A binder at this site on a mycobacterial ANTAR domain-containing protein faced a mixed chemical problem. Helices offered nonpolar side chains that could be shielded from water, but among them and on the neighbouring loop lay charged groups, which are costly to bury without a partner.

The target sequence was: MTQVDRRADPDSRRVIDLAIGILMGLRGCSEGEAFDDLVDAVHETGIGPAGLAAALTHVVGGKGERVAHQSEVIRVWGHLLTTRSGLRDRDHLN

The starting binder, a nanobody, was: QVQLQESGGGLVQAGGSLRLSCTASGRTGIIDAVGWFRQAPGKEREFVATVSIYDPDTDYADSVKGRFTISRDNAKNTVYLQMNSLKPEDTAVYYCAAEVLTPRSPPGEYTYWGQGTQVTVSS

Modelled complex:
Amino acid sequence: MTQVDRRADPDSRRVIDLAIGILMGLRGCSEGEAFDDLVDAVHETGIGPAGLAAALTHVVGGKGERVAHQSEVIRVWGHLLTTRSGLRDRDHLN
Amino acid sequence: QVQLQESGGGLVQAGGSLRLSCTASGRTGIIDAVGWFRQAPGKEREFVATVSIYDPDTDYADSVKGRFTISRDNAKNTVYLQMNSLKPEDTAVYYCAAEVLTPRSPPGEYTYWGQGTQVTVSS
């Protein structure tokens, strides 16, 4: 009864799960904390979770091509990308 | 915890129009879709319409296609159901319901429900 015909992209859940995994790695946090990070980003930007997740995955994947929402992803998570990926040669967080 | 509040119900003559609103509040997950359902006395609750919050997708029950339009205003956390050409058989309590994304949520499951708003269409 509560199940209805949704037109959600079947890949939407998969890309969200990938983004959660990426955030867990970048932040060194739990799955739940990474999910909350995604939720906060959705609320802050007004961009859907699949859209943000796809953009984050693409930015981290390093292909260099521009994607929708790239600037928002960099604004929200850019501090994690530059801090963890190559600007520091330490294993301590700020 | 998502809390849903319906408004806009009332009494209207057949052929008339009403617009229902569903406003979401509370700090929890992500609302991925909002649906409208209705239940007349002695009948099973039935699907009316649904809208995705972040995609342009909508869907309608056959009984309301062409007469009802679902829409959303994400800035106000509000979903609307515009009901035109109302018939006595549209008389029911109308509920909004939300599908909330969680780490393990199955797609298409509506887990949060409003209290309902009465719509009465007189002949």

Residues were numbered sequentially along each chain, without antibody conventions. Every structure and outcome here was computed, and nothing was measured.

Initially, binder I30 in CDR1 and Y54 in CDR2 covered the patch around target V42 and P49. In CDR3, L101 and P103 lay against target F35, the backbone of T102 and P103 hydrogen-bonded to target R13, and E99 formed a salt bridge with target R6. Each trial made substitutions in the incumbent, the best binder so far.

## Trial 1: D59L/L101Y

With D59L/L101Y, predicted binding was about equal to the incumbent's, and neither substitution was kept. In CDR2, leucine removed a like charge near target D5 but found no steady partner. Y101 still met target R13 and F35, exchanging P49 for I16. Gains and losses may have cancelled.

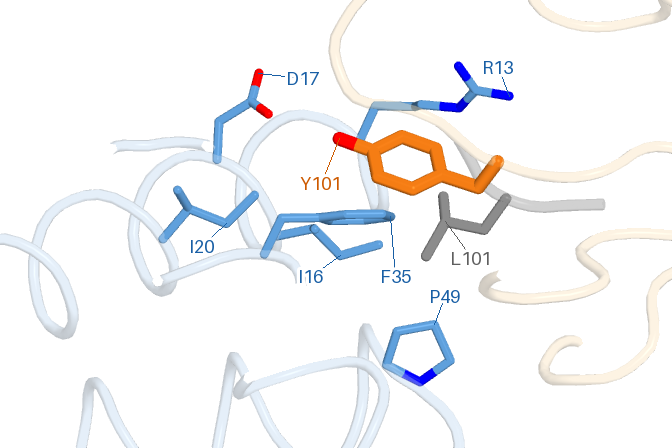
L101Y is shown with target R13, I16, F35 and P49, with the old side chain gray, the new one orange and target residues blue. In every panel, a dashed line is a polar contact in that particular model; the text counts only contacts that most of the models share.

## Trial 2: P103L/Y110M

Following P103L/Y110M, the binder was predicted to bind more strongly, and it became the incumbent. The pose shifted, and L103 lay against target E31 as well as F35, though without proline's backbone hydrogen bond to target R13. M110 gave up tyrosine's contact with target V4. Leucine's longer nonpolar reach was a plausible cause, but this trial could not separate the substitutions.

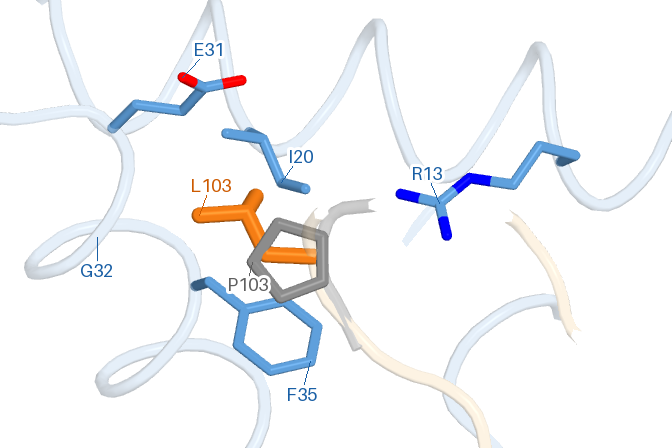
P103L is shown with target R13, E31 and F35.

## Trial 3: P106I

P106I reduced predicted binding and was set aside. Neither side chain at this CDR3 position steadily touched the target, yet the pose moved. Binder G29 gained a backbone hydrogen bond to target H43 and binder P107 met target R13, while binder I30 left target V39, V42 and P49. Losing that nonpolar cover may have outweighed the gains.

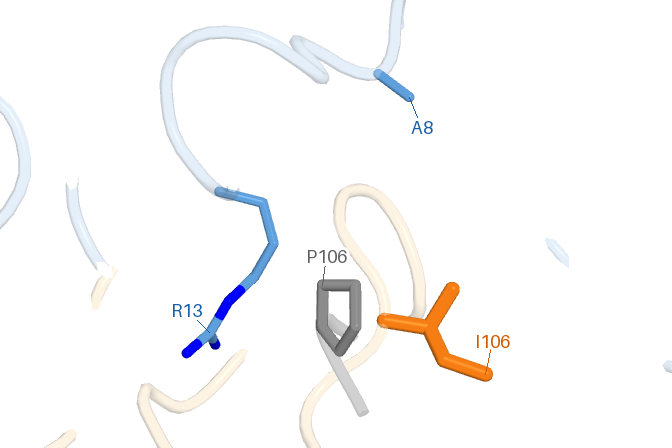
P106I is shown with target A8 and R13.

## Trial 4: T102S/G108M

Under T102S/G108M, modelled engagement faded sharply, and the pair was dropped. Binder T102 had bonded to target R13 through its backbone, and G108 had only grazed target R6. Removing a branch or replacing flexible glycine might have reshaped CDR3, but no reliable complex emerged to show it.

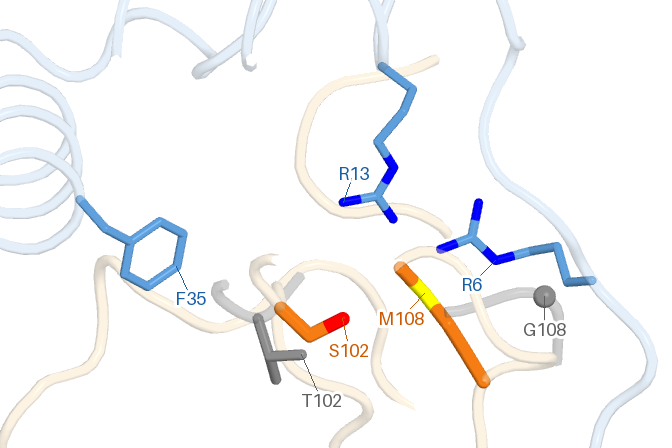
T102S/G108M is shown with target R6, R13 and F35.

## Trial 5: I30D/M110L

I30D/M110L was predicted to be strongly disfavoured and was discarded. The binder's placement became uncertain. M110 had lacked a steady partner, whereas I30 had covered target V39, V42 and P49. A carboxylate on that nonpolar patch would lose water without compensation, making aspartate the likelier, though unproven, cause.

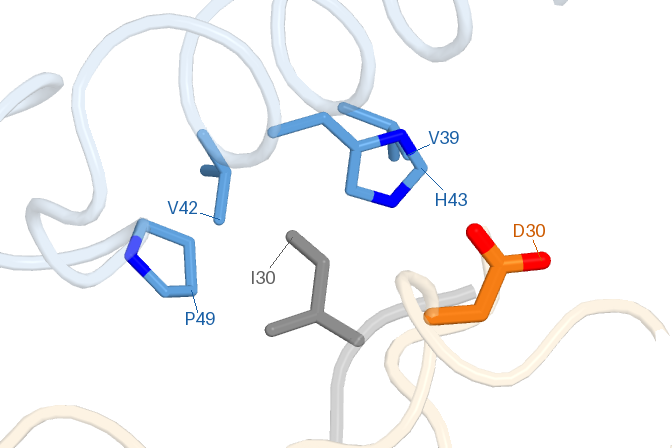
I30D is shown with target V39, V42 and P49.

## Trial 6: G29K/M110P

G29K/M110P loosened the predicted hold, so the incumbent stayed. Where glycine had made little contact, K29 formed a salt bridge with target D40 and rested on H43. Binder R27 paired with target D36, and binder P110 reached target V4. However, the shifted pose pulled binder I30 off its patch, suggesting that exposed salt bridges were a poor exchange for nonpolar burial.

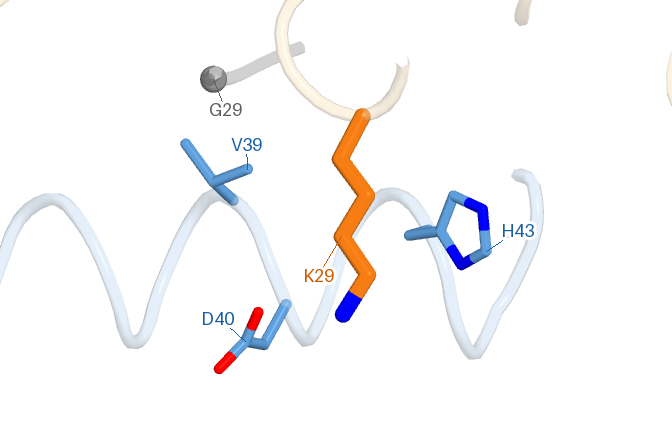
G29K is shown with target V39, D40 and H43, with the old binder laid onto the new pose.

## Trial 7: G29N/G108H

For G29N/G108H, predicted binding fell far below the incumbent's, and neither was retained. Binder G29 had brushed target V39 and H43, and binder G108 target R6. The glycines may have supplied room or unusual backbone angles, but the variant's placement was too uncertain to tell.

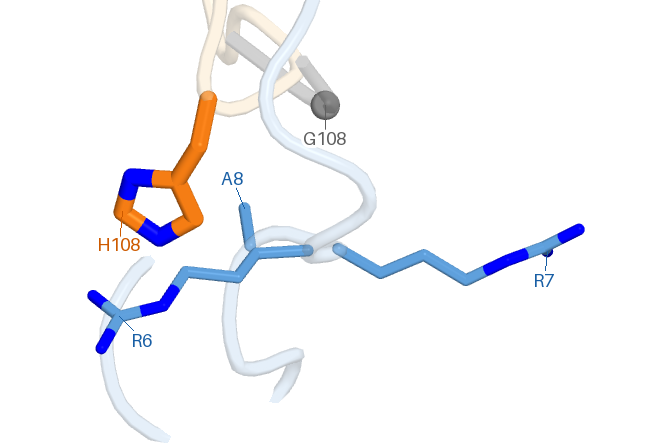
G108H is shown with target R6, R7 and A8.

## Trial 8: S52G

After S52G, the binder was expected to bind much more weakly, and serine stayed. This CDR2 residue had no steady target partner, so contacts did not explain why the model lost a dependable pose. Serine may have supported the loop carrying binder Y54.

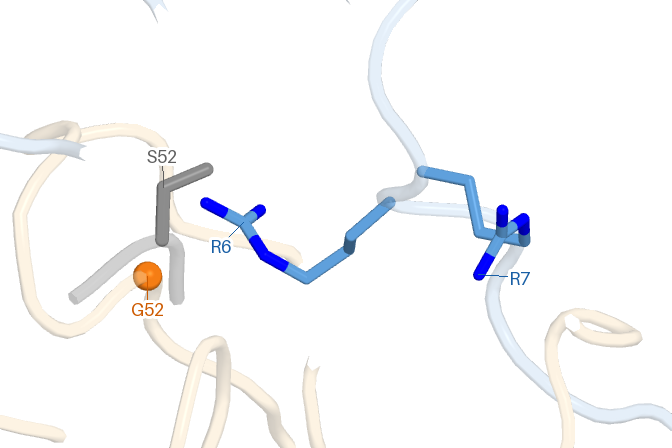
S52G is shown with target R6 and R7.

## Trial 9: T102V/E109Y

T102V/E109Y greatly reduced predicted binding and was not kept. No credible arrangement remained. Valine preserved the branching of binder T102 but removed its hydroxyl, while tyrosine replaced an acid at the fringe of target R6. CDR3 might have needed both features of threonine, although neither substitution at 102 was tested alone.

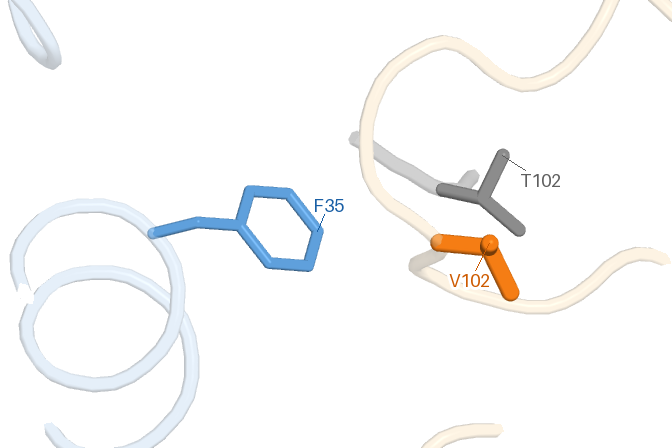
T102V is shown with target F35.

## Trial 10: D32L

With D32L, modelled engagement intensified, giving a new incumbent. In CDR1, aspartate had hardly reached target P49, whereas leucine settled against it. A hydrocarbon side chain probably suited the proline ring better than a charge did. Elsewhere, binder S105 gained a hydrogen bond to target R13, and binder F37 and E109 met target V4 and M1, respectively.

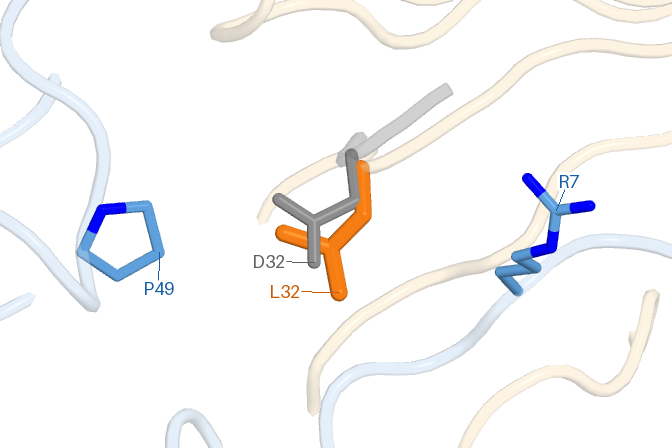
D32L is shown with target R7 and P49.

## Trial 11: L32H/S105F

Under L32H/S105F, the interaction was predicted to be heavily disfavoured, and the incumbent stood. Histidine made the partner of target P49 more polar, and phenylalanine removed the hydroxyl available to target R13. Either could have mattered, and the model offered no trustworthy pose to decide between them.

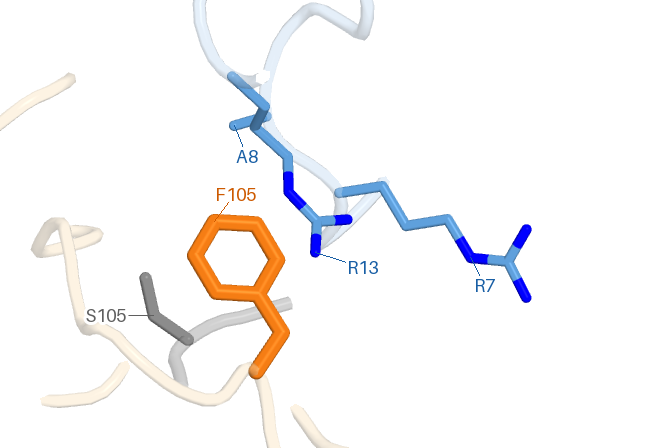
S105F is shown with target R7, A8 and R13.

## Trial 12: I30V/P106I

I30V/P106I tightened the predicted hold, and both were carried forward. I106 again touched nothing steadily, and the contacts of binder G29 with target H43 and binder P107 with target R13 reappeared. This time V30 stayed on target V39, V42 and P49, although binder L101 left target R13 and contacts with target M1 and V4 were lost. The smaller valine may have accommodated P106I, but L32 was also new since trial 3.

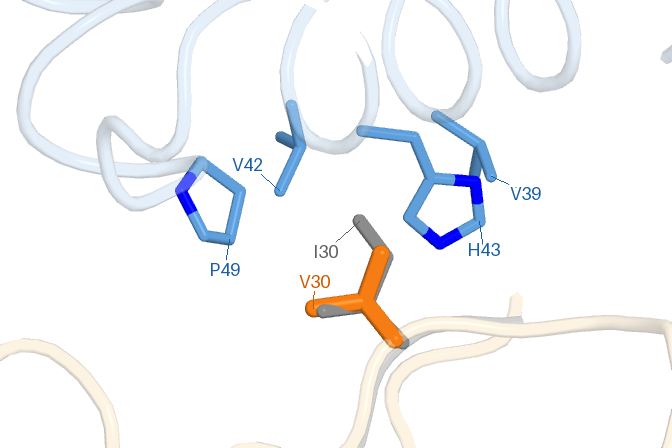
I30V is shown with target V39, V42, H43 and P49.

## Trial 13: L103P/G108P

L103P/G108P gave poorer predicted binding than the incumbent and was dropped. P103 kept target F35 but lost E31 and the backbone bond to R13, while P108 only skimmed target R7. As the pose shifted, binder E99, L101 and S105 parted from target R6, I16 and R13, respectively. Either proline might have constrained CDR3 unhelpfully.

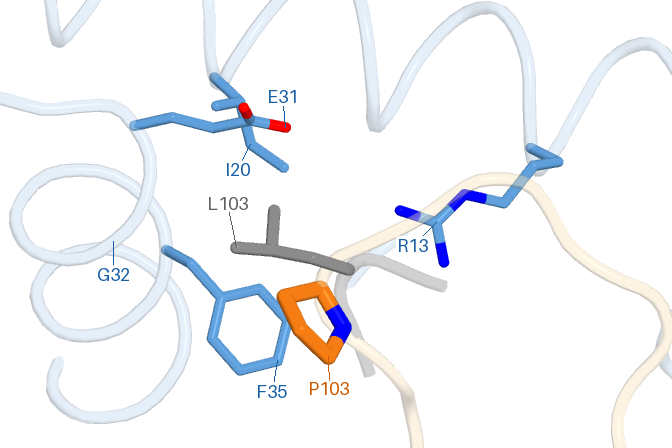
L103P is shown with target R13, E31 and F35.

## Trial 14: L32Q/L103V

Following L32Q/L103V, the binder was predicted to bind far more weakly, and neither was adopted. V103 retained leucine's partners, but Q32 scarcely met target P49. In the altered pose, binder V30 left target V42 and P49, and binder G29 lost its bond to target H43, despite binder R27 pairing with target D36. This pointed, tentatively, to polar glutamine unsettling CDR1.

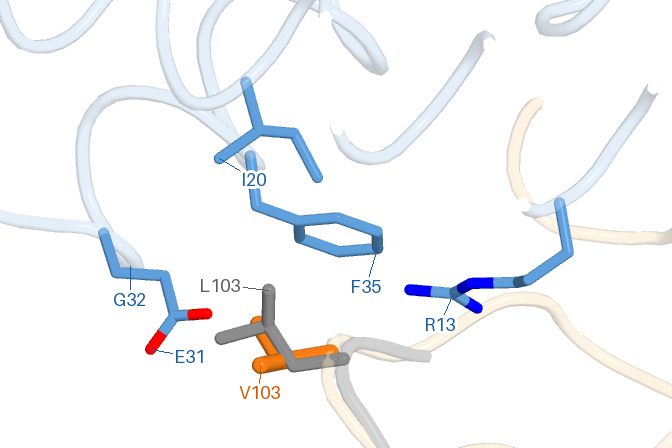
L103V is shown with target R13, E31 and F35.

## Trial 15: Y54T

Y54T reduced predicted binding, so tyrosine stayed. Its ring had spanned target V42, I47, G48 and P49, whereas threonine reached only G48 and P49. The shorter side chain probably left nonpolar surface uncovered.

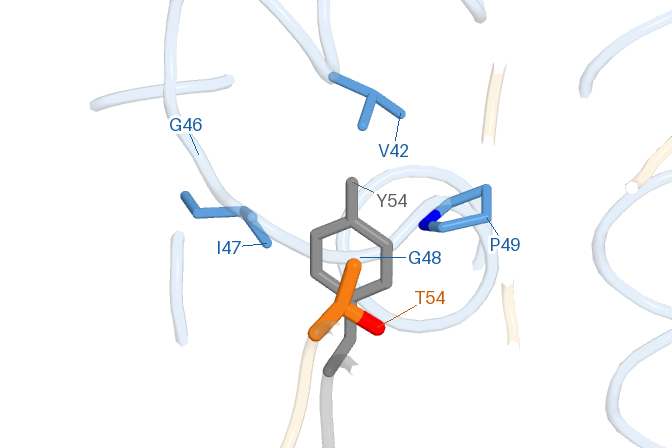
Y54T is shown with target V42, I47, G48 and P49.

## Trial 16: P107R

With P107R, modelled engagement remained about steady, and the incumbent was unchanged. Proline had rested on target R13, while arginine, in a shifted pose, met target P10 and bonded through its backbone to target Q3. Binder F37 and F47 reached target V4, and binder D57 bonded to the backbone of target A8. These alternatives apparently brought no net advantage.

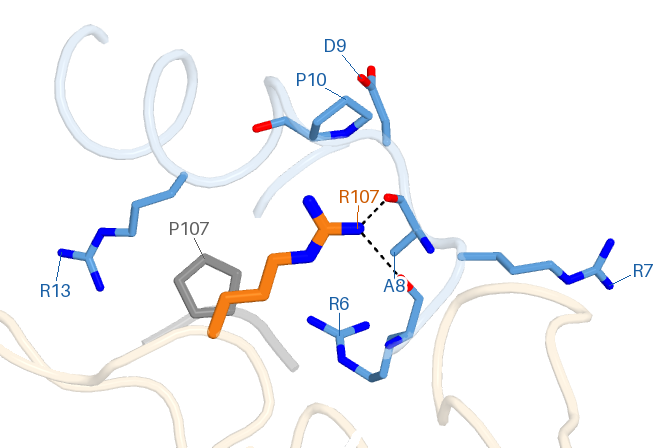
P107R is shown with target A8, P10 and R13.

## Trial 17: G29D/V30I

G29D/V30I was predicted to disfavour the interaction and was set aside. D29 lost glycine's backbone bond to target H43, and I30 merely brushed target V39 where valine had covered the patch. Isoleucine had fitted in earlier designs, so its context probably mattered, whether the adjacent aspartate or I106.

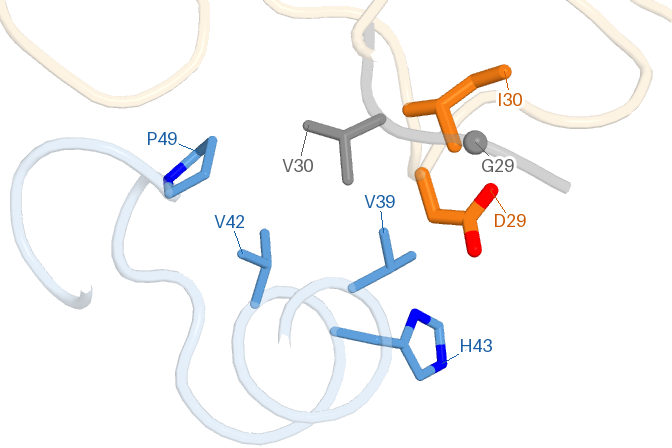
G29D/V30I is shown with target V39, V42, H43 and P49.

## Trial 18: Y54N/G108M

Y54N/G108M made the predicted hold much looser and was not kept. Of tyrosine's partners, N54 retained only target G48. The pose moved, with binder M108 meeting target R6 as binder A33 left it. Losing the ring probably contributed, as with Y54T, though methionine's share was unresolved.

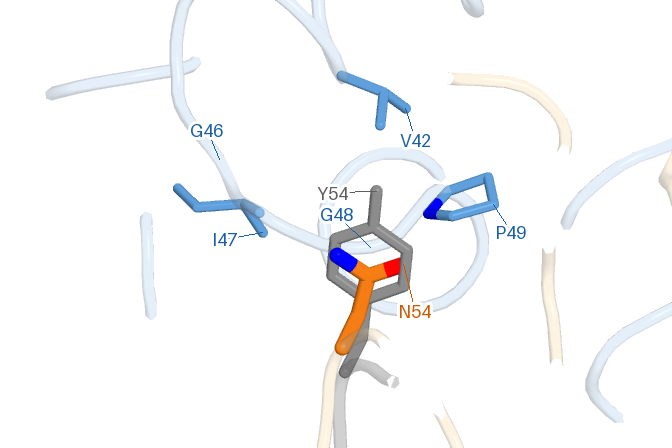
Y54N is shown with target V42, G48 and P49.

## The resulting design

The best design came from trial 12 and carried I30V/D32L/P103L/P106I/Y110M. It had a confidently modelled interface and was predicted to bind far better than the start.

Its sequence was: QVQLQESGGGLVQAGGSLRLSCTASGRTGVILAVGWFRQAPGKEREFVATVSIYDPDTDYADSVKGRFTISRDNAKNTVYLQMNSLKPEDTAVYYCAAEVLTLRSIPGEMTYWGQGTQVTVSS

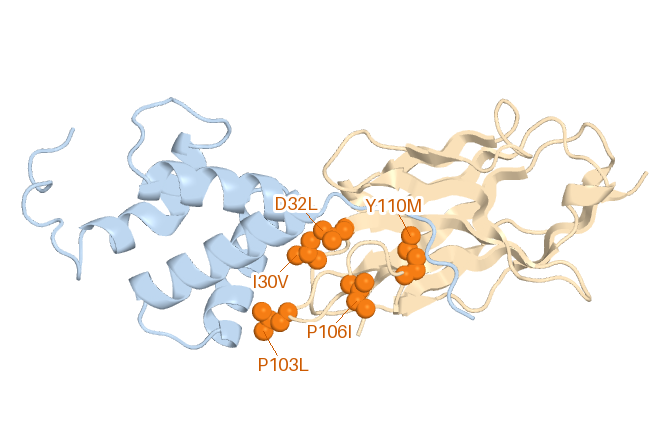
The whole final complex is shown with the target pale blue, the binder pale orange and the side chains that differ from the start as orange spheres.

The predictions favoured nonpolar cover over target V39, V42 and P49, using a compact branched residue at binder position 30, leucine at 32 and a large ring, here tyrosine, at 54. Around target F35, the favoured design placed leucines at binder 101 and 103. It met target R13 with the CDR3 backbone and S105, and target R6 with the acid of E99.

The predictions argued against polar residues at binder 30 and 32, short side chains at 54, glycine at 52, and salt bridges gained at the expense of nonpolar cover. They also favoured keeping binder G29, T102 and G108, though these were only ever changed in pairs with another substitution. I106 was favoured only alongside V30 and L32.